# An antibody Fv against a YdhG-like protein, residue by residue

The starting design was an antibody Fv that rested on its target, a YdhG-like domain-containing protein, through both its heavy chain (HC) and light chain (LC).

Target: MHFEDPDIATVFNAYPPDVQEGLLRLRALVFEVAAETPEIGSLKEVLRWGQPSYVTPDKKAATTLRLGPHKAARFALFAHCQSRVIADYAARYPGWDRIDGNRAVLFERADEIEPFRLRSLIKDALTYHLV

Starting design: VH: QVQLQQSGPGLVKPSQTLSLTCTVAGGSDDIEYLSFSWIRQPAGKGLEWIGRIYYSGITIYNPSLKSRVTISVDTSKNQFSLRLSSVTAEDTAVYYCAREDIGYEIPGGPSDVWGKGTTVTVSS VL: AIRMTQSPSSLSASVGDRVTITCQASQDIEDTLNWYQQKPGKAPKLLIYVASNLYTGVPSRFSGSGFGTDFTFTISSLQPEDIATYYCQQLGEYPWTFGQGTKLEIK

The predicted pose of the binder on its target:
């Protein structure tokens, strides 16, 4: 895994090893979907709230995704709570994942990350404003 | 209910090291989902963020102070410490510690619990 | 570092007035903005987080809005106990930075 900004690498290293493993897998999925989605322009990794966040500043296509720990679980993939991204995901895949309101998909372990479903969520978030 | 109790000397001589401590009291939240900041405020002026520490001991510093600052944690005592070396009169300020809840609703959390502040004067 | 510009630097208003304070960020920070109230001799207290959310126990006369670079803090009906200095803080990137503050006084 590669970080252009060493401050972001520092934040990932601050998490417990199991949380870090899960978040790095989610990070890899975000970059993979972005690479497959040229209409969003460049993906930029930034620290919002001191937390790894994924934005599309050139096209302003995305609603921001964030990665971090979560008190009700170990870690989560967050979308903006005022977006429909999490609600639409939960409706499409009812009962498959633990959901926190309109804002997060929750995980206890990295092996709970199902790439097919999560790639669809990530795609919806990254293209949110293009539709 | 979490409370932050600050301690440390209020008078420091120029060129010495300022050393402050913040103790977490109350509450029993999972501490690995907390981080803490040090923030300072010169008299009659605004707020300056100094740096942040996770309970793991990982730190992020304001670049303006990075060469002189060390923030550390003693998890056996639930204490966070600030050391600022080579102080001058420009370091005279009220120093606050503040908690952030990184695993709650807002990752990295707002600074929702603040200590009362420690007034530090740098003078001969 | 991201600069936060608060306006006005100070203001005076009567009890019952609607008060508006603004913050402008030097670059896009989305909604990574908090508002704090600081009374003389006291630590800041969190009022608004994520631009628009009221912190627990904060009266409903306080509100916030904005996204990107322009943010507004409003007191819908000023009360005597609202005399304080108000600060915005951005958390869009390190180092975290505060606005210069707005000193609010009652006429």
């Amino acid at each position: 895994m590669h970080f252009e900004d060493p401050d972001i690498a520092t934040v990932f290293n601050a998490y417990p090893p199991d949380v870090q493993e899960g978040l790095l897998r989610l990070r890899a999925l975000v970059f993979e979907v972005a690479a497959e989605t040229p209409e969003i322009g460049s993906l930029k990794e930034v620290l919002r709230w001191g937390q790894p966040s994924y934005v599309t500043p050139d096209k302003k296509a995305a609603t921001t995704l964030r990665l971090g720990p979560h008190k009700a679980a170990r870690f989560a993939l967050f979308a903006h709570c005022q977006s429909r991204v999490i609600a639409d995901y939960a409706a499409r895949y009812p009962g498959w994942d633990r959901i926190d309101g309109n804002r997060a998909v929750l995980f206890e372990r990295a092996d709970e990350i199902e790439p097919f479903r999560l790639r669809s969520l990530i795609k919806d978030a990254l293209t949110y404003h293009l539709v | 209910q979490v409370q932050l109790q600050q301690s440390g000397p209020g008078l420091v001589k120029p060129s010495q090291t300022l050393s402050l401590t913040c103790t977490v009291a109350g509450g029993s939240d999972d501490i690995e989902y907390l981080s803490f900041s040090w923030i300072r405020q010169p008299a009659g002026k605004g707020l300056e963020w100094i740096g942040r520490i996770y309970y793991s001991g990982i730190t992020i510093y304001n670049p303006s102070l990075k060469s002189r600052v060390t923030i550390s944690v003693d998890t056996s005592k639930n204490q966070f410490s600030l050391r600022l070396s080579s102080v001058t009169a420009e370091d005279t300020a009220v120093y606050y510690c503040a908690r952030e809840d990184i695993g709650y609703e807002i990752p990295g959390g707002p600074s929702d619990v603040w200590g009362k502040g420690t007034t530090v004067t740098v003078s001969s | 570092a991201i600069r936060m510009t608060q306006s006005p630097s100070s203001l005076s208003a009567s009890v019952g007035d609607r008060v508006t304070i603004t913050c402008q960020a030097s670059q896009d920070i989305e909604d990574t903005l908090n508002w704090y109230q600081q009374k003389p001799g006291k630590a800041p207290k969190l009022l608004i987080y994520v631009a628009s959310n009221l912190y627990t126990g904060v009266p409903s006369r306080f509100s916030g809005s904005g996204f990107g670079t322009d943010f507004t803090f409003t007191i819908s009906s000023l009360q005597p106990e609202d005399i304080a200095t108000y600060y915005c803080q951005q958390l869009g990137e390190y180092p975290w930075t505060f606005g210069q503050g707005t000193k609010l006084e009652i006429k």

The LC loops gathered around target R48 and W49. On the HC side, CDR-H1 met target P69 and R74, CDR-H2 lay against the helix carrying target A14, and CDR-H3 reached target K71, F78 and R103. Numbering runs sequentially along each chain.

Every structure and binding outcome here was computed, not measured. Each variant was built on and compared with the reference, the best design up to that point.

## CDR-H3 and CDR-H2

With HC G108P/P110T, predicted affinity rose, and this variant became the reference. HC G108 had only grazed target W49, whereas proline packed against target W49 and Q51. HC T110 now brushed the tryptophan, and HC P107 settled against it. Proline may have supplied both a nonpolar face and a stiffer loop, though the two replacements were not tested separately.

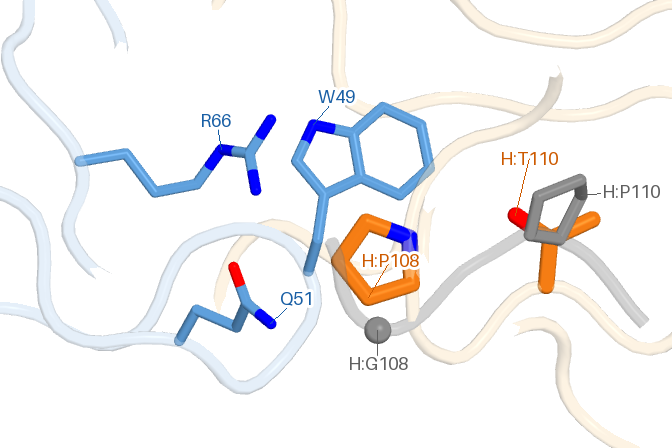
HC G108P/P110T near target W49, Q51 and R66, with old side chains gray, new ones orange and target residues blue. The close-ups each come from a single predicted structure, whose polar contacts are dashed; the text counts only contacts that most of the models share.

HC Y54M/I58V scored below the reference. Valine kept isoleucine's contact with target A14, but methionine lost the tyrosine's hold there. The hydrogen bond from HC S56 to that alanine's backbone also went, as did the salt bridge from HC E32 to target R74. The ring may have braced neighbouring residues.

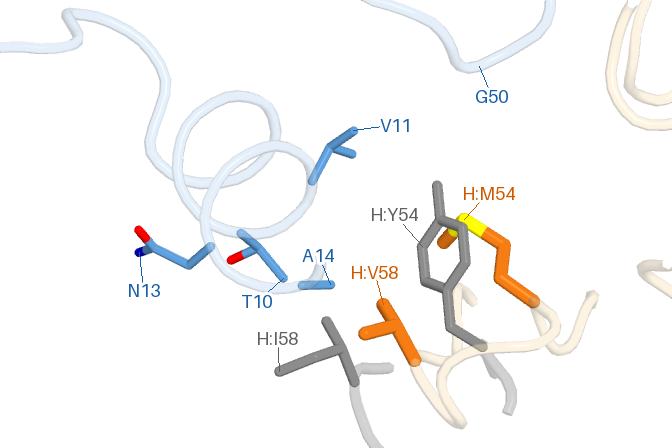
HC Y54M/I58V beside target T10, N13 and A14.

HC I60L/P108M came out far behind in the prediction. Leucine gained packing against target D7, but methionine touched target Q51 without retaining target W49, and LC Y94 left target G50. Trading a rigid ring for a flexible chain plausibly loosened the fit, although leucine may have contributed.

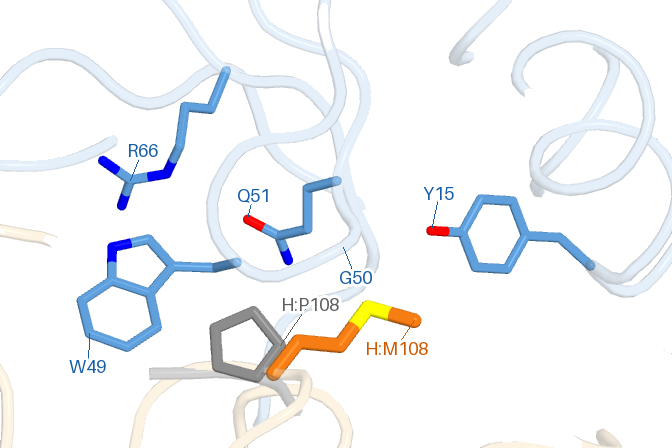
HC P108M near target W49, G50 and Q51.

## The CDR1 loops and their neighbours

Predicted affinity fell sharply with HC Y33K and LC T32A. The tyrosine had lain against target P69 and hydrogen-bonded to target R74; lysine instead bonded to the backbone of target H70 and A73. Alanine kept target W49 but lost target R48. Both sites gave up packing, and lysine's charge may have suited this basic patch poorly.

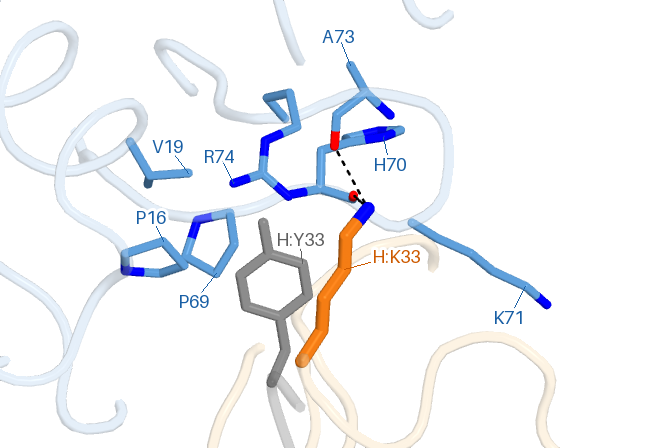
HC Y33K among target P69, H70, A73 and R74.

HC D29I/I58T scored above the reference, and both replacements were carried forward. HC position 29 had no lasting target contact before or after, and threonine met target A14 as isoleucine had. Elsewhere, HC E32 gained packing against target P16, and the HC G103 backbone bonded to target R103. Contacts at the replaced positions did not explain the gain.

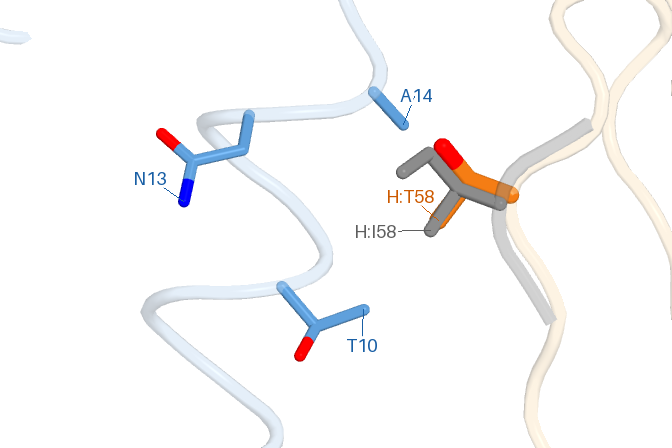
HC I58T beside target T10, N13 and A14.

HC P108G with LC T32S was expected to hurt binding. Proline had been resting against target W49, Q51 and R66, while glycine only skimmed the first two. Serine added a hydrogen bond to target W49 but let go of target R48. New backbone hydrogen bonds from CDR-H3 apparently did not repay the lost packing.

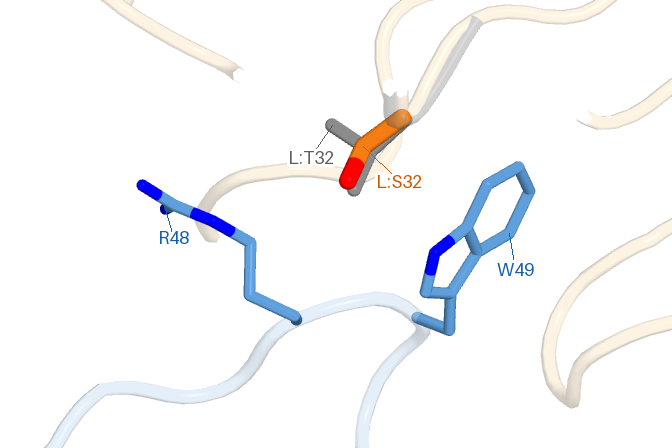
LC T32S next to target R48 and W49.

Pairing HC Y33L with LC E30Y lowered predicted affinity. Leucine stayed against target P16 and P69 but lost target V19 and the hydrogen bonds to target R74. LC Y30 leaned on target R48, whereas glutamate had formed a salt bridge there and a hydrogen bond to target T64. Nonpolar contact seemed a poor substitute for these polar links.

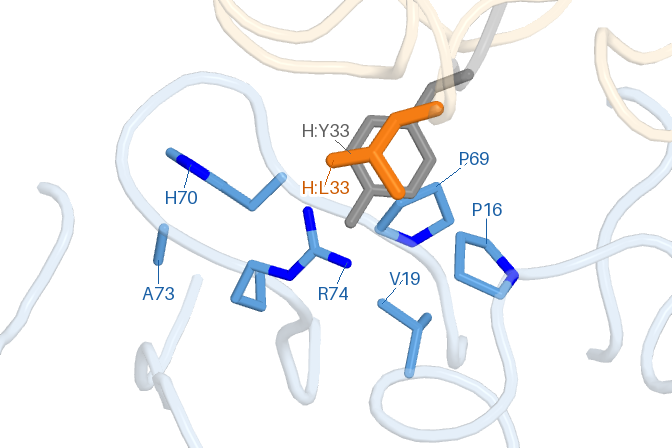
HC Y33L among target P16, V19, P69 and R74.

HC Y33L/P108L also scored below the reference. HC L33 retained only target P69, and HC L108 only target Q51. Like methionine before it, leucine at HC 108 failed to hold target W49, suggesting that proline's shape mattered more than hydrophobicity alone.

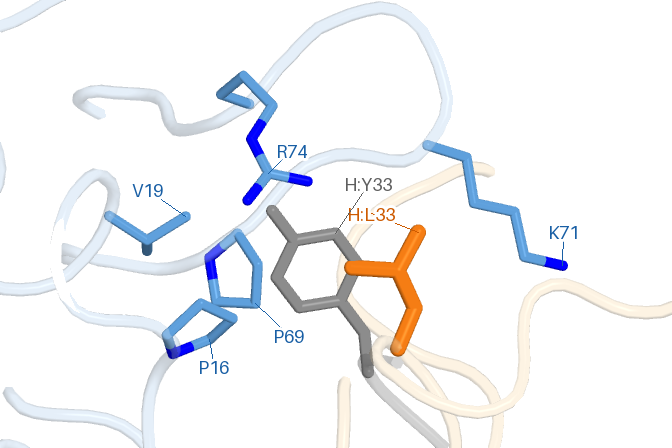
HC Y33L near target P69, K71 and R74.

## CDR-H3 beside target K71

HC G103Y with LC E30H brought a large drop in predicted affinity. Tyrosine packed against target K71, but glycine's backbone hydrogen bond to target R103 disappeared, along with the salt bridge from HC D101 to target K71. Histidine still hydrogen-bonded to target R48, without glutamate's charge pairing. Losing salt bridges on both chains was a likely cost.

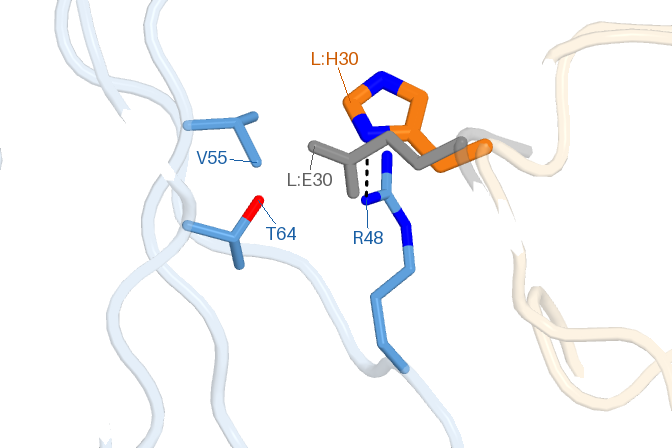
LC E30H near target R48, V55 and T64.

HC I102G with LC N53T left the prediction about level, so the reference stayed. Glycine gave up isoleucine's contact with target K71, while HC Y33 shifted from target P69 to that lysine, perhaps compensating. LC position 53 had no lasting contact in either form.

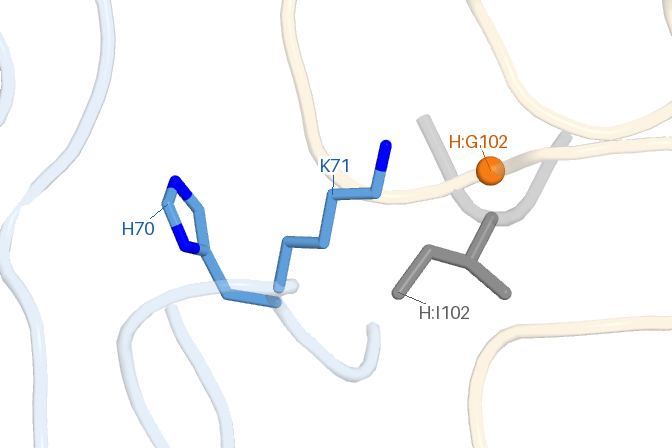
HC I102G beside target H70 and K71.

HC I102R with LC L33M came out behind in the prediction. Arginine packed against target K71 as isoleucine had, but HC D101 lost its salt bridge to that residue. Methionine, like leucine, merely brushed target W49. Since glycine had been tolerated at HC 102, added positive charge beside a lysine was a plausible culprit.

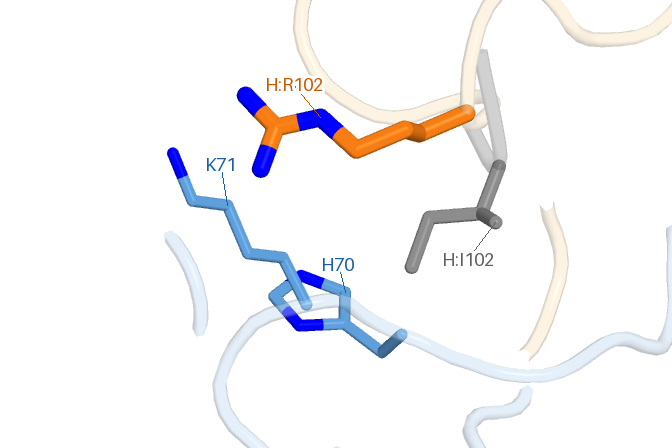
HC I102R beside target H70 and K71.

## The light chain around target R48 and W49

LC D28Q/V50F scored far below the reference. Glutamine could not keep aspartate's salt bridge to target K60. Phenylalanine met target W49 as valine had, but CDR-H3 contacts shifted, with HC P108 losing target R66. Either the missing charge or crowding by the larger ring could have been responsible.

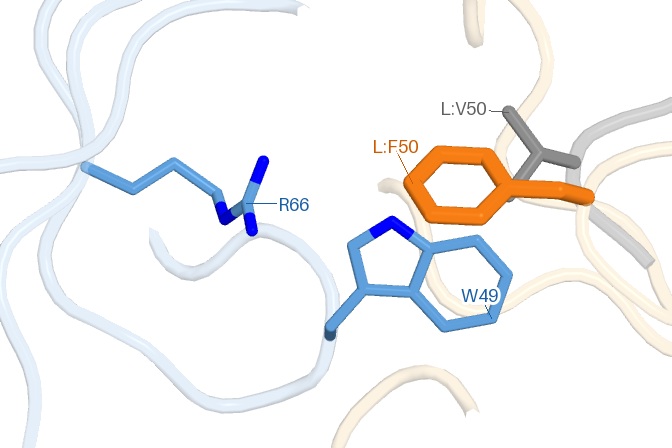
LC V50F near target W49 and R66.

Predicted affinity was essentially unchanged by LC N34I/V50I, which was not kept. Both positions packed against target W49 before and after, although LC Y94 slipped off target G50. This side of the tryptophan appeared to accept medium-sized aliphatic side chains.

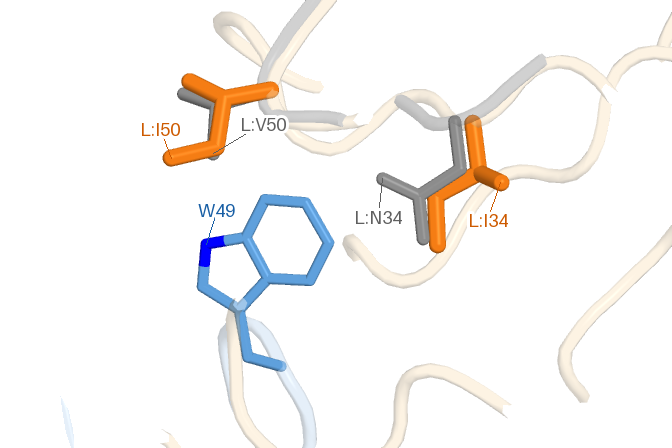
LC N34I/V50I around target W49.

With LC D31S/T32V, predicted affinity fell steeply. Serine lost aspartate's hydrogen bond to target H80, and HC G103 lost its bond to target R103. Valine preserved threonine's packing against target R48 and W49. That pointed toward the aspartate, though removing threonine's hydroxyl might also have mattered.

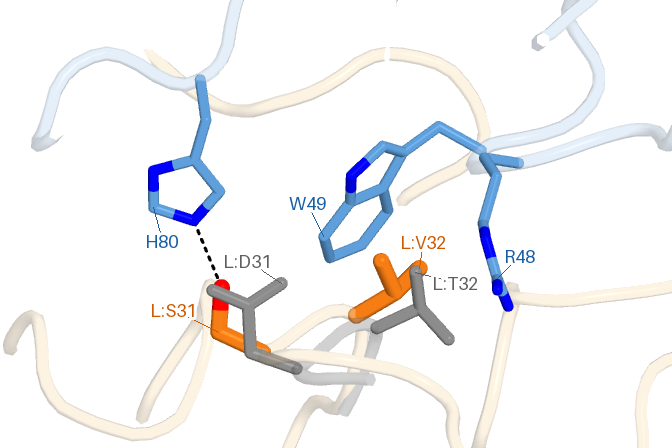
LC D31S/T32V near target R48, W49 and H80.

## CDR-H1 against target P69 and R74

HC Y33F with LC G92V was expected to weaken binding. Phenylalanine kept the ring's packing but, lacking a hydroxyl, made no hydrogen bonds to target R74. Valine exchanged glycine's backbone hydrogen bond to target R48 for packing, and LC E30 lost its bond to target T64. Lost polar contacts again offered a likely explanation.

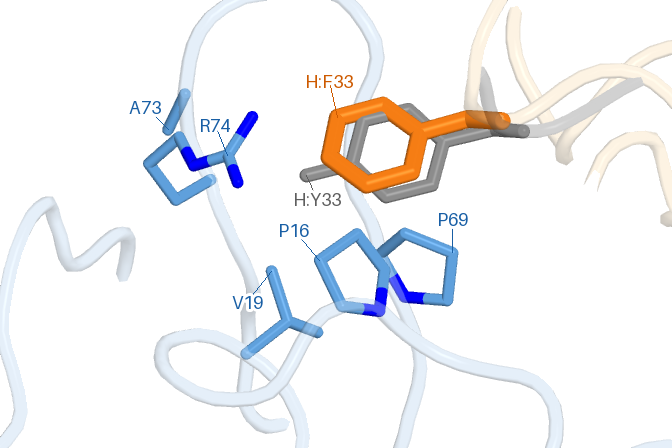
HC Y33F among target P16, V19, P69 and R74.

HC E32Y/G109R came out ahead in the prediction and became the reference. Glutamate had touched target P16 and formed a salt bridge with target R74. Tyrosine nestled against target P16, V19, P69 and R74 and hydrogen-bonded to the backbone of target A73 and R74, while HC Y33 gained target K71. Arginine lost glycine's faint touch on target W49, though HC R52 now bonded to that residue's backbone. The tyrosine's fit probably outweighed the lost salt bridge, but an indirect contribution from HC R109 could not be excluded.

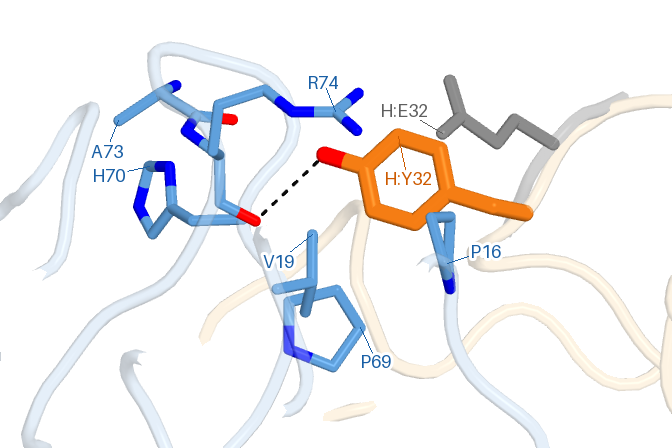
HC E32Y among target P16, V19, P69, A73 and R74.

## What this target wants from a binder

The best design combined HC D29I/E32Y/I58T/G108P/G109R/P110T with the original LC. It scored far above the start, with a confidently predicted interface.

Final design: VH: QVQLQQSGPGLVKPSQTLSLTCTVAGGSIDIYYLSFSWIRQPAGKGLEWIGRIYYSGTTIYNPSLKSRVTISVDTSKNQFSLRLSSVTAEDTAVYYCAREDIGYEIPPRTSDVWGKGTTVTVSS VL: AIRMTQSPSSLSASVGDRVTITCQASQDIEDTLNWYQQKPGKAPKLLIYVASNLYTGVPSRFSGSGFGTDFTFTISSLQPEDIATYYCQQLGEYPWTFGQGTKLEIK

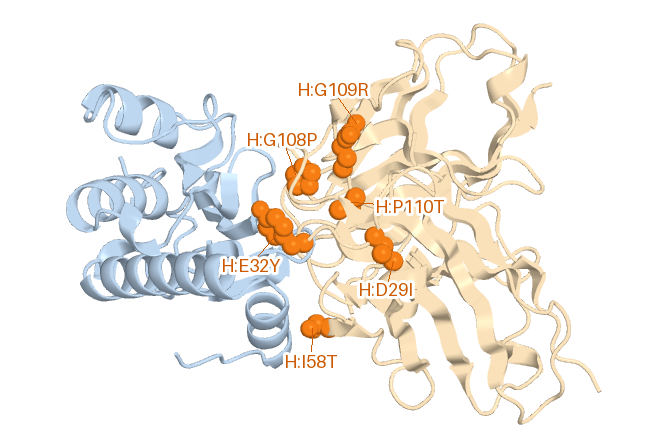
The final complex, with the target pale blue, the binder pale orange and side chains that differ from the start as orange spheres.

The predictions favored a compact surround for target W49, including proline at HC 108, threonine at LC 32 and valine or isoleucine at LC 50. Around target P16, V19, P69 and R74, they favored tyrosines at HC 32 and 33, offering rings for packing and a hydroxyl for the target backbone. The best designs also kept HC Y54 against target A14, a glycine at LC 92, and acidic LC D28, E30 and D31 facing target K60, R48 and H80, respectively.

Because replacements came in pairs, these preferences remain inferences. The predictions argued against neutralizing the LC acids, placing positive charge at HC 33 or 102, exchanging HC P108 for something flexible, and adding bulky rings at HC 103 or LC 50.